An arginine on one of the strands of this Alphaproteobacteria DUF1971 domain-containing protein placed a positive charge right beside a hydrophobic patch. A 69-residue minibinder was modelled across both. All structures and binding changes described here were computed, not measured in the lab.

Target: MNSEDFVMPCIPLGFAPTRRTPDFTEATLPEKLRGPHSTAKGAWALIHVVEGKLLYRVLDRDAQSEVLLSRETTPGVIVPEQLHCVEPQGPVAFYVEFYRADGAAATPHSNQSNASSAGVI

Starting binder: GPVVVATQRIDYGDPAAFQRGLDRLLAKARRYARRHGNPEAERAAEMAVAMLELIGSDEDEVLVEVEVN

Here is the predicted structure of the unmutated complex.
Amino acid sequence: MNSEDFVMPCIPLGFAPTRRTPDFTEATLPEKLRGPHSTAKGAWALIHVVEGKLLYRVLDRDAQSEVLLSRETTPGVIVPEQLHCVEPQGPVAFYVEFYRADGAAATPHSNQSNASSAGVI
Amino acid sequence: GPVVVATQRIDYGDPAAFQRGLDRLLAKARRYARRHGNPEAERAAEMAVAMLELIGSDEDEVLVEVEVN
Repeated sequence: MNSEDFVMPCIPLGFAPTRRTPDFTEATLPEKLRGPHSTAKGAWALIHVVEGKLLYRVLDRDAQSEVLLSRETTPGVIVPEQLHCVEPQGPVAFYVEFYRADGAAATPHSNQSNASSAGVI
Repeated sequence: GPVVVATQRIDYGDPAAFQRGLDRLLAKARRYARRHGNPEAERAAEMAVAMLELIGSDEDEVLVEVEVN
């Protein structure tokens, strides 16, 4: 049930994109993402719905909040440590884009850098 | 049966170390994919990395597996 006071936060200034997930669909979405979960420490993210509809729920405030995401909406914002989940509303395609703090002010780098082999061990 | 293509120690408490660990895991899986002609290894690692970012974990060591037929 939507909270009457839900307001989507913004990615902080000085944060830059780092990686994105593969595309997820209603058929490929790992079940753990449909239940309560939170991102790794310091990980902000945007949920980008490419097609269809995705219900985004925030679970760890004084009341559950939800918003229906689609290609027509602004991206959902995931805040570090905030419990949330997603639920496809029929056929959907979406991906998640991660952001992290960059001490040299949001230094742009290619989103393709998630395939970089630089720093190979 | 399942084959482990990469393992990596992940530091969840230090964001910079976390990112370096994810890069190392991907690099190992990509090397495996090239060496063995198995592109599933790269895809499995990309999904594993995504899940570590999305869910977080307290497991010190993460492994990536593929099915080999």

That arginine, the target's Arg19, formed salt bridges with Asp23 on the binder's first helix and Glu53 on its second. Binder Leu54 rested among the target's Thr21, Phe24, Leu33, Val96 and Phe98. Each design was compared with the parent, meaning the best binder up to that point, and its substitutions were carried forward only if it did better.

The first design was Arg31→Glu/Ala50→Ile, and its predicted affinity worsened. Position 31, on the first helix, had no stable target contact with either side chain. On the second helix, Ile50 touched target Thr21 as alanine had, but the binder's Met47 and Leu54 lost target Phe24, and Leu54 also lost Thr21. The bulkier isoleucine may have propped the helix away.

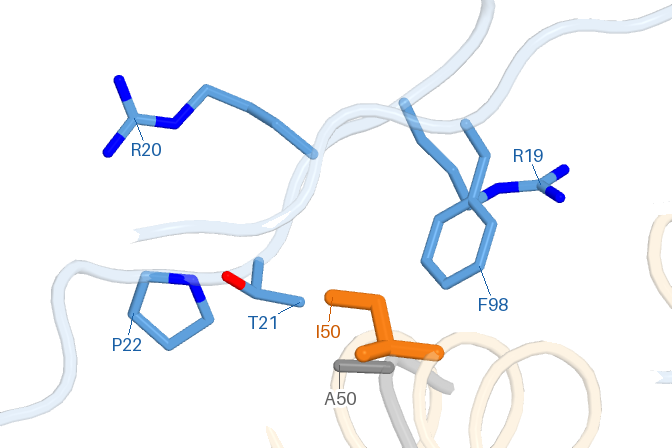
Ala50→Ile, with the old side chain in gray, the new one in orange, and target residues including Thr21 and Pro22 in blue. Only one of the repeated predictions is pictured each time, with dashes for its possible hydrogen bonds; only those that persist from model to model count as bonds in the text.

In the Leu54→Lys/Ile55→Val design, predicted recognition of the target was far poorer. The parent's Leu54 had filled the hydrophobic patch while Ile55, in the following loop, leaned on target Lys32, Leu33 and His37. The altered binder could not be placed reliably. Burying a charge was a plausible cause, though valine may have contributed.

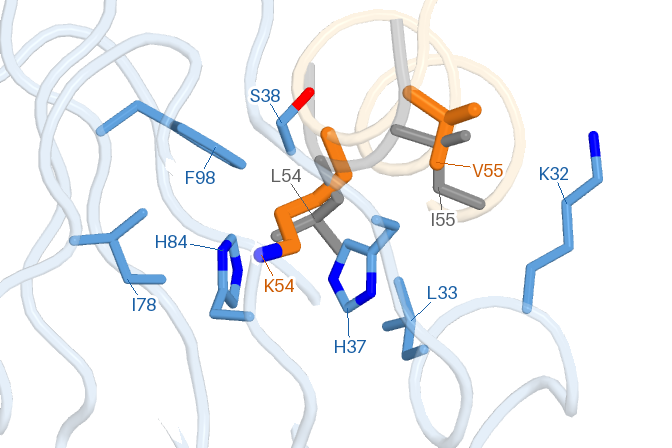
Leu54→Lys/Ile55→Val with target Lys32, Leu33, His37 and Phe98.

Applied to the second helix, Glu53→Met was predicted to be detrimental to binding. Methionine still touched the target's Arg19 and Phe98, but the salt bridge to Arg19 and a backbone hydrogen bond with target Ala40 disappeared. Nonpolar contact apparently could not replace them.

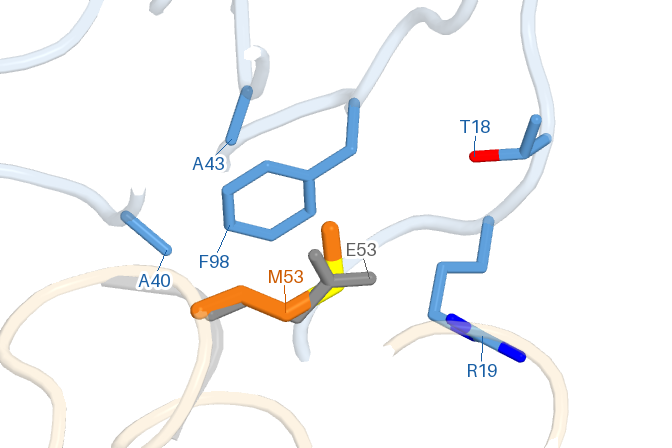
Glu53→Met with target Arg19, Ala40 and Phe98.

Phe18→Glu, on the first helix, weakened modelled binding. The ring had rested against target Ala40, whereas glutamate formed a salt bridge with target Arg100. The new charge pair seemed to be worth less than the packing it replaced.

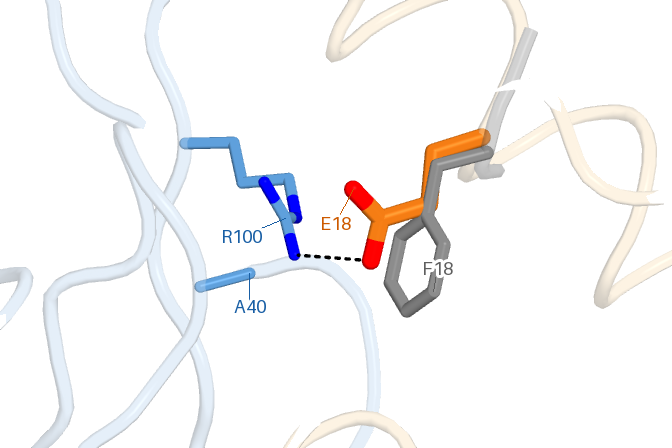
Phe18→Glu with target Ala40 and Arg100.

When the binder took on Gly56→Asn, its expected engagement with the target was enhanced. The loop glycine had only grazed the target's Ser38 and Ala40. Asparagine settled against Ala40, and its backbone hydrogen-bonded to that of Ser38, suggesting a better fit between the two loops. This design became the parent.

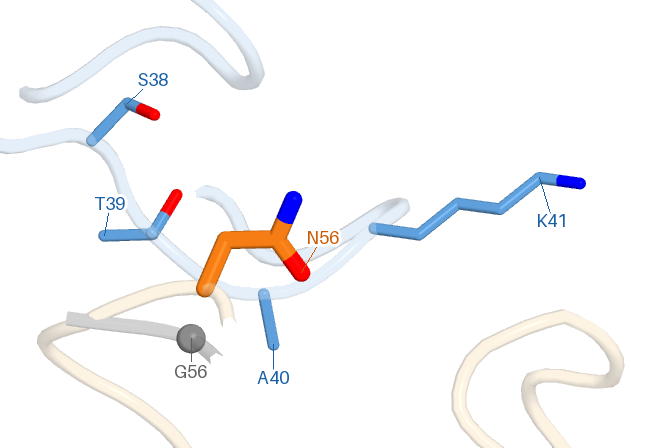
Gly56→Asn with target Ser38, Thr39 and Ala40.

Next came Gln19→Tyr, on the first helix, and predicted affinity fell. Glutamine had hydrogen-bonded to target Arg19 and touched target Arg100; tyrosine kept only the Arg100 contact. The binder shifted, and its Gly13, Phe18 and Leu22 lost contacts too, perhaps because the ring needed more room.

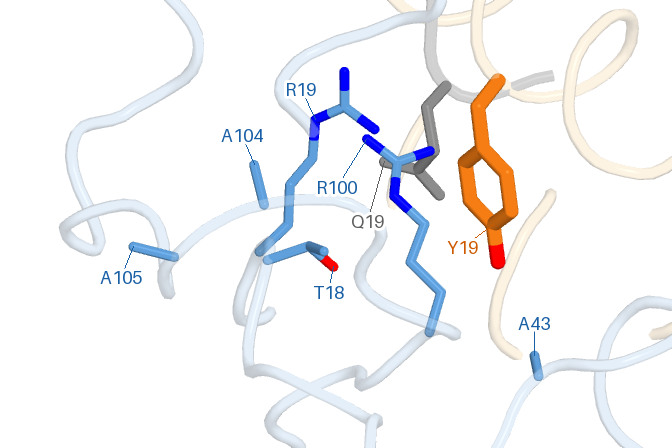
Gln19→Tyr with target Thr18, Arg19 and Arg100.

In the Gln19→Asp/Arg24→Glu design, computed recognition was better. Asp19 replaced glutamine's hydrogen bonding with salt bridges to the target's Arg19 and Arg100. Binder Asn56 gained target Thr39, although binder Gly13 and Val49 lost contacts. Position 24, on the same helix as Asp19, made no lasting target contact before or after. Charge matching by aspartate was the likelier explanation, but neither substitution was tested alone. Both entered the new parent.

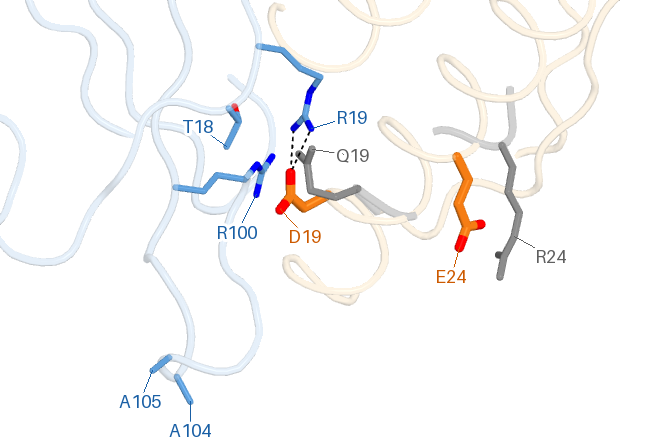
Gln19→Asp/Arg24→Glu with target Arg19 and Arg100.

Applied to this parent, Leu54→His was predicted to be highly detrimental. Leucine's fit in the hydrophobic patch gave way to a complex with no dependable arrangement. As with lysine earlier, a polar side chain probably suited these greasy surroundings poorly, and here no other substitution was involved.

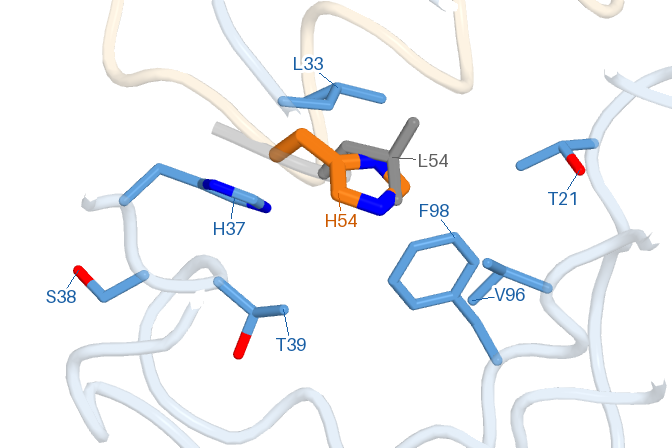
Leu54→His with target Thr21, Leu33, Val96 and Phe98.

Asp19→Glu/Ile55→Glu greatly weakened predicted binding. Glu19 retained the salt bridges to target Arg19 and Arg100. Glu55 formed one with target Lys32 but gave up isoleucine's contacts with target Leu33 and His37. That lost packing may have been the main cost, even though binder Met51 picked up Leu33.

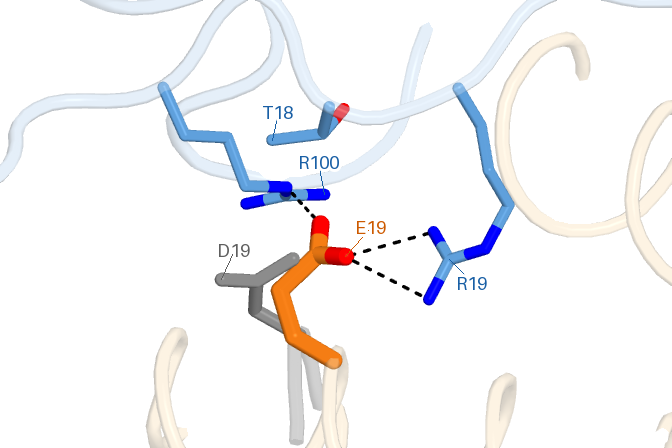
Asp19→Glu with target Thr18, Arg19 and Arg100.

With Leu22→Phe/Glu46→Asp, the binder's engagement was expected to be impaired. Phe22, on the first helix, lay against target Arg19 as leucine had, and Asp46, on the second, met target Pro22 more fully than glutamate had. However, binder Glu53 lost its bonds to target Ala40 and Arg100, and binder Phe18 also left Arg100. Either substitution could have unsettled that network.

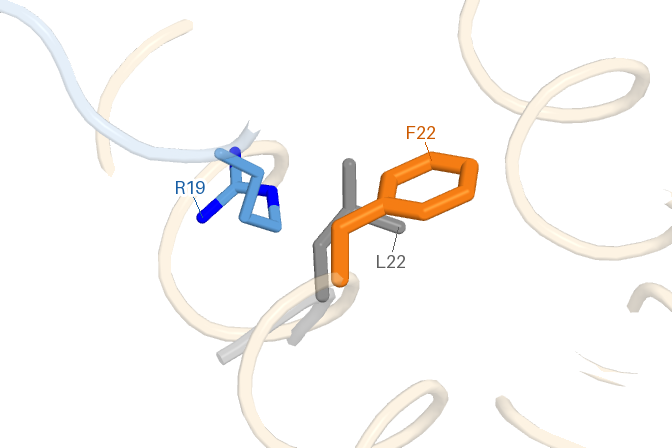
Leu22→Phe with target Arg19.

For Asn56→Met, predicted affinity dropped sharply. The backbone hydrogen bond with target Ser38 and the contact with target Ala40 survived, but the one with target Thr39 did not. Binder Pro15 also lost target Lys41, and binder Glu53 its salt bridge to target Arg100. A long nonpolar side chain seemed a poor match for this meeting of loops.

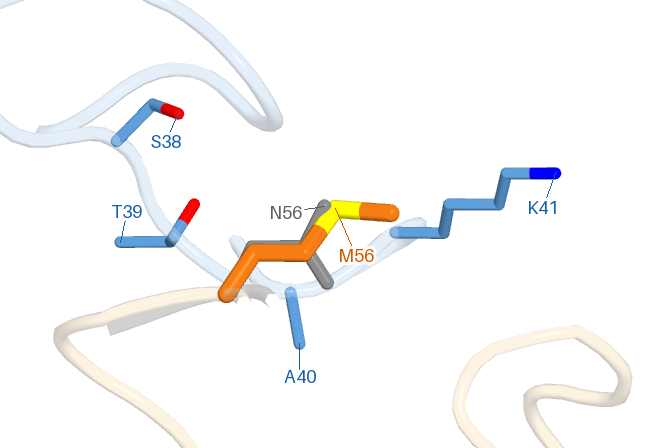
Asn56→Met with target Ser38, Thr39 and Ala40.

In the Glu46→Tyr/Asn56→Ser design, modelled recognition was poorer. Position 46 stayed peripheral, brushing target Ala115 instead of Pro22. Serine kept the backbone bond to target Ser38 but lost target Thr39 and Ala40. It may have been too small to stand in for asparagine, though its effect could not be separated from tyrosine's.

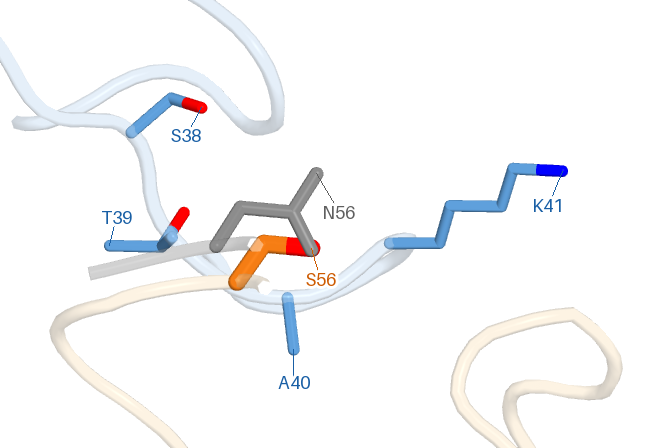
Asn56→Ser with target Ser38, Thr39 and Ala40.

Placed early in the first helix, Pro15→Tyr was predicted to harm binding. Tyrosine exchanged proline's contact with target Lys41 for target Thr18 and Arg100, while the binder's Phe18, Met47 and Asn56 each lost some packing. The ring may have competed with Phe18 for Arg100, or the helix may have missed proline's rigidity.

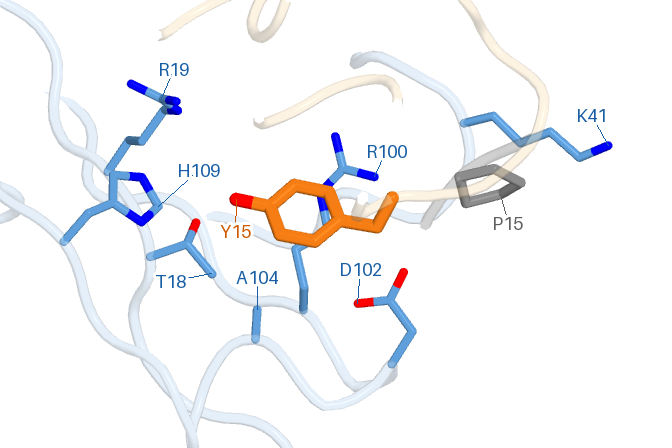
Pro15→Tyr with target Thr18, Lys41 and Arg100.

Met51→Ile/Glu53→Phe, both on the second helix, severely weakened computed binding. Isoleucine preserved methionine's contact with target Pro30. Phe53 lay against the target's Arg19, Ala43 and Phe98 and kept the backbone bond to Ala40, but could form no salt bridges. Binder Asp19 also lost its bridge to target Arg19. Together with Glu53→Met, this suggested that the charge at position 53 mattered.

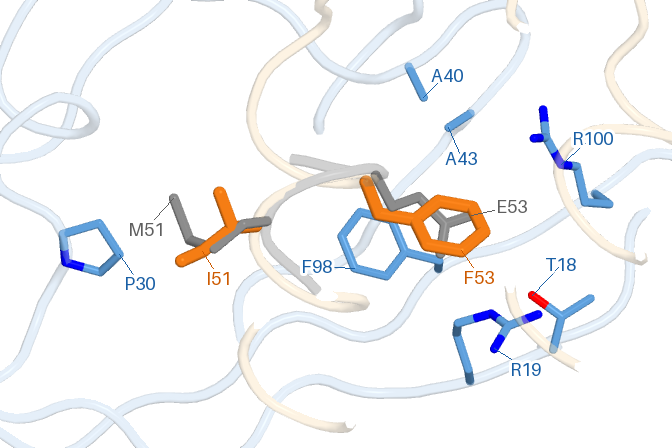
Met51→Ile/Glu53→Phe with target Arg19, Pro30, Phe98 and Arg100.

When the binder took on Phe18→Thr/Ile55→Arg, its predicted engagement was badly impaired. Threonine kept target Arg100 but no longer reached target Ala40. Arg55 retained isoleucine's neighbours while bringing a positive charge close to target Lys32, and binder Glu53 lost its bonds to Ala40 and Arg100. Repulsion and lost packing may both have contributed.

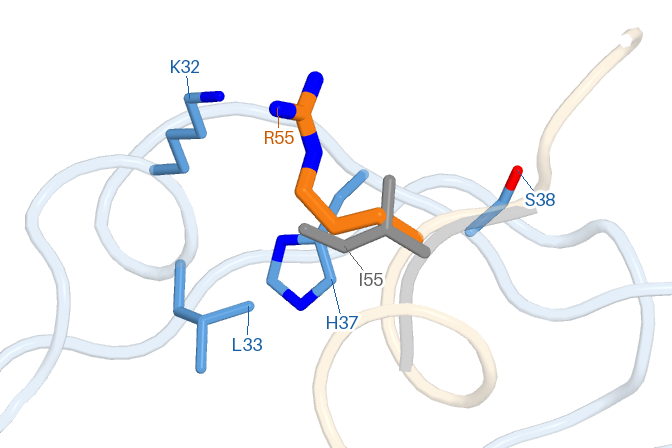
Ile55→Arg with target Lys32, Leu33 and His37.

Pro15→Glu/Asp23→Phe followed, and predicted affinity was far worse. In the parent, Pro15 had touched target Lys41 and Asp23 had paired with target Arg19. The new binder's placement was too uncertain to read contacts from. Phenylalanine could not have kept that salt bridge, but replacing proline may also have hurt.

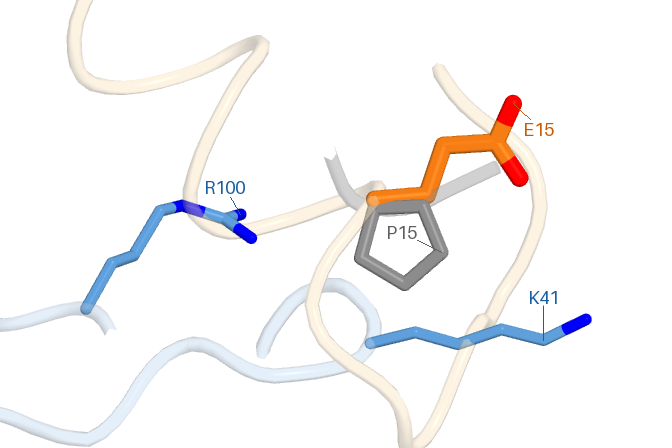
Pro15→Glu, overlaid on the parent's pose, with target Lys41 and Arg100.

In the Val49→Tyr/Leu52→Ile design, computed recognition was much poorer. Both positions lay on the second helix. Where valine had only skimmed target Arg19, tyrosine pressed against the target's Arg19, Arg20 and Phe98 and hydrogen-bonded to the Arg20 backbone. Position 52 still scarcely reached target Ala40. Binder Leu54 lost target Thr21, but otherwise the contacts did little to explain the drop.

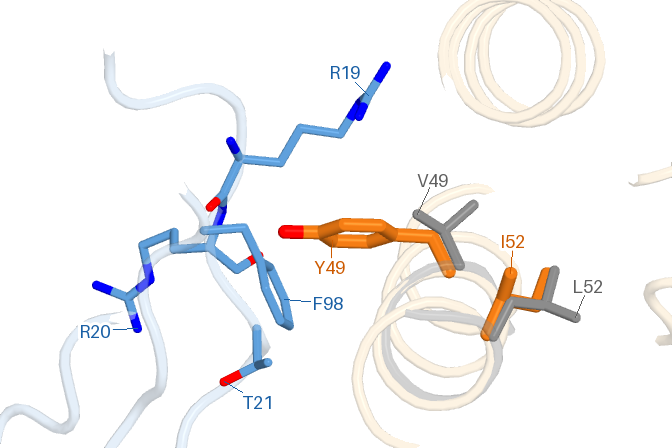
Val49→Tyr/Leu52→Ile with target Arg19, Arg20, Thr21 and Phe98.

On its own, Leu52→Phe was predicted to be strongly detrimental. Like leucine, the ring made only glancing contact with target Ala40. Yet binder Asp19 lost target Arg100, salt bridge included, and touched target Thr18 instead, while binder Pro15 lost target Lys41. Leucine may have helped position the binder's helices, which would also fit the result with isoleucine.

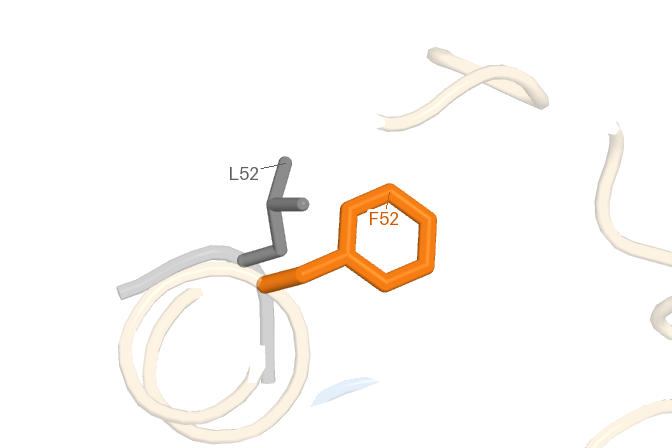
Leu52→Phe, with no target residue near enough to be drawn.

Phe18→Tyr markedly weakened predicted binding. The ring stayed against target Arg100 but left target Ala40, and binder Pro15 and Asp19 lost packing on target Lys41 and Arg100, respectively. The added hydroxyl may have been hard to accommodate. Glutamate and threonine at this position had also lost Ala40.

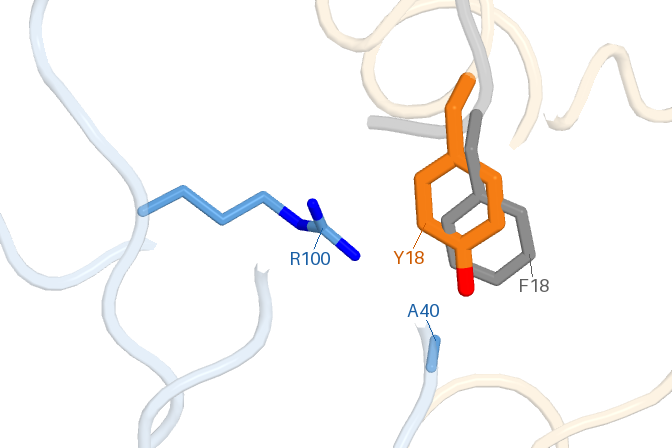
Phe18→Tyr with target Ala40 and Arg100.

The best design overall carried Gln19→Asp/Arg24→Glu/Gly56→Asn. It was predicted to bind far better than the starting binder, with a confidently modelled interface.

Final binder: GPVVVATQRIDYGDPAAFDRGLDELLAKARRYARRHGNPEAERAAEMAVAMLELINSDEDEVLVEVEVN

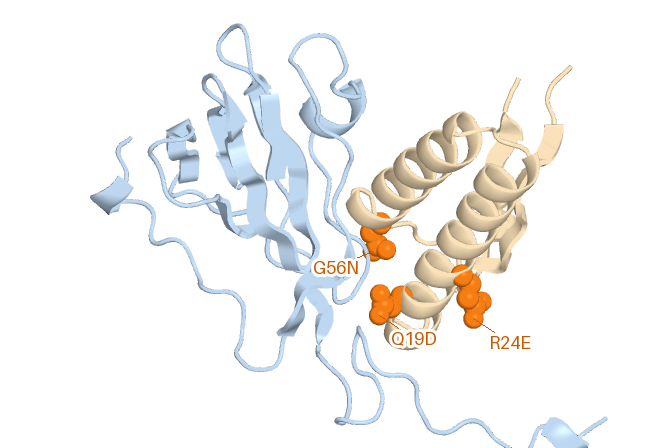
The whole final complex, with the target in pale blue, the binder in pale orange, and side chains that differ from the start as orange spheres.

The predictions favored a binder with a hydrophobic anchor and acidic side chains beside it. The anchor was Leu54, seated in the target's Phe24, Leu33, Val96 and Phe98 patch, with binder Ile55 alongside. The binder's Asp19, Asp23 and Glu53 surrounded target Arg19, and Asp19 and Glu53 also reached target Arg100. Against the target's Ser38 to Lys41 loop, the preferred binder residues were a compact, polar Asn56, a nonpolar aromatic Phe18 and a rigid Pro15. Leucine was also favored at binder position 52, despite little direct contact.

The predictions argued against polar or charged side chains at binder positions 18 and 54, and against removing the acid at 53. Designs with paired substitutions cautioned, less conclusively, against charge at 55, loss of the acid at 23, and extra bulk at 22, 49 or 50. Every design that introduced a new aromatic ring fared worse, even when it gained contacts. In these models, the target rewarded compact side chains that matched its arginines and its loop while leaving the hydrophobic anchor undisturbed.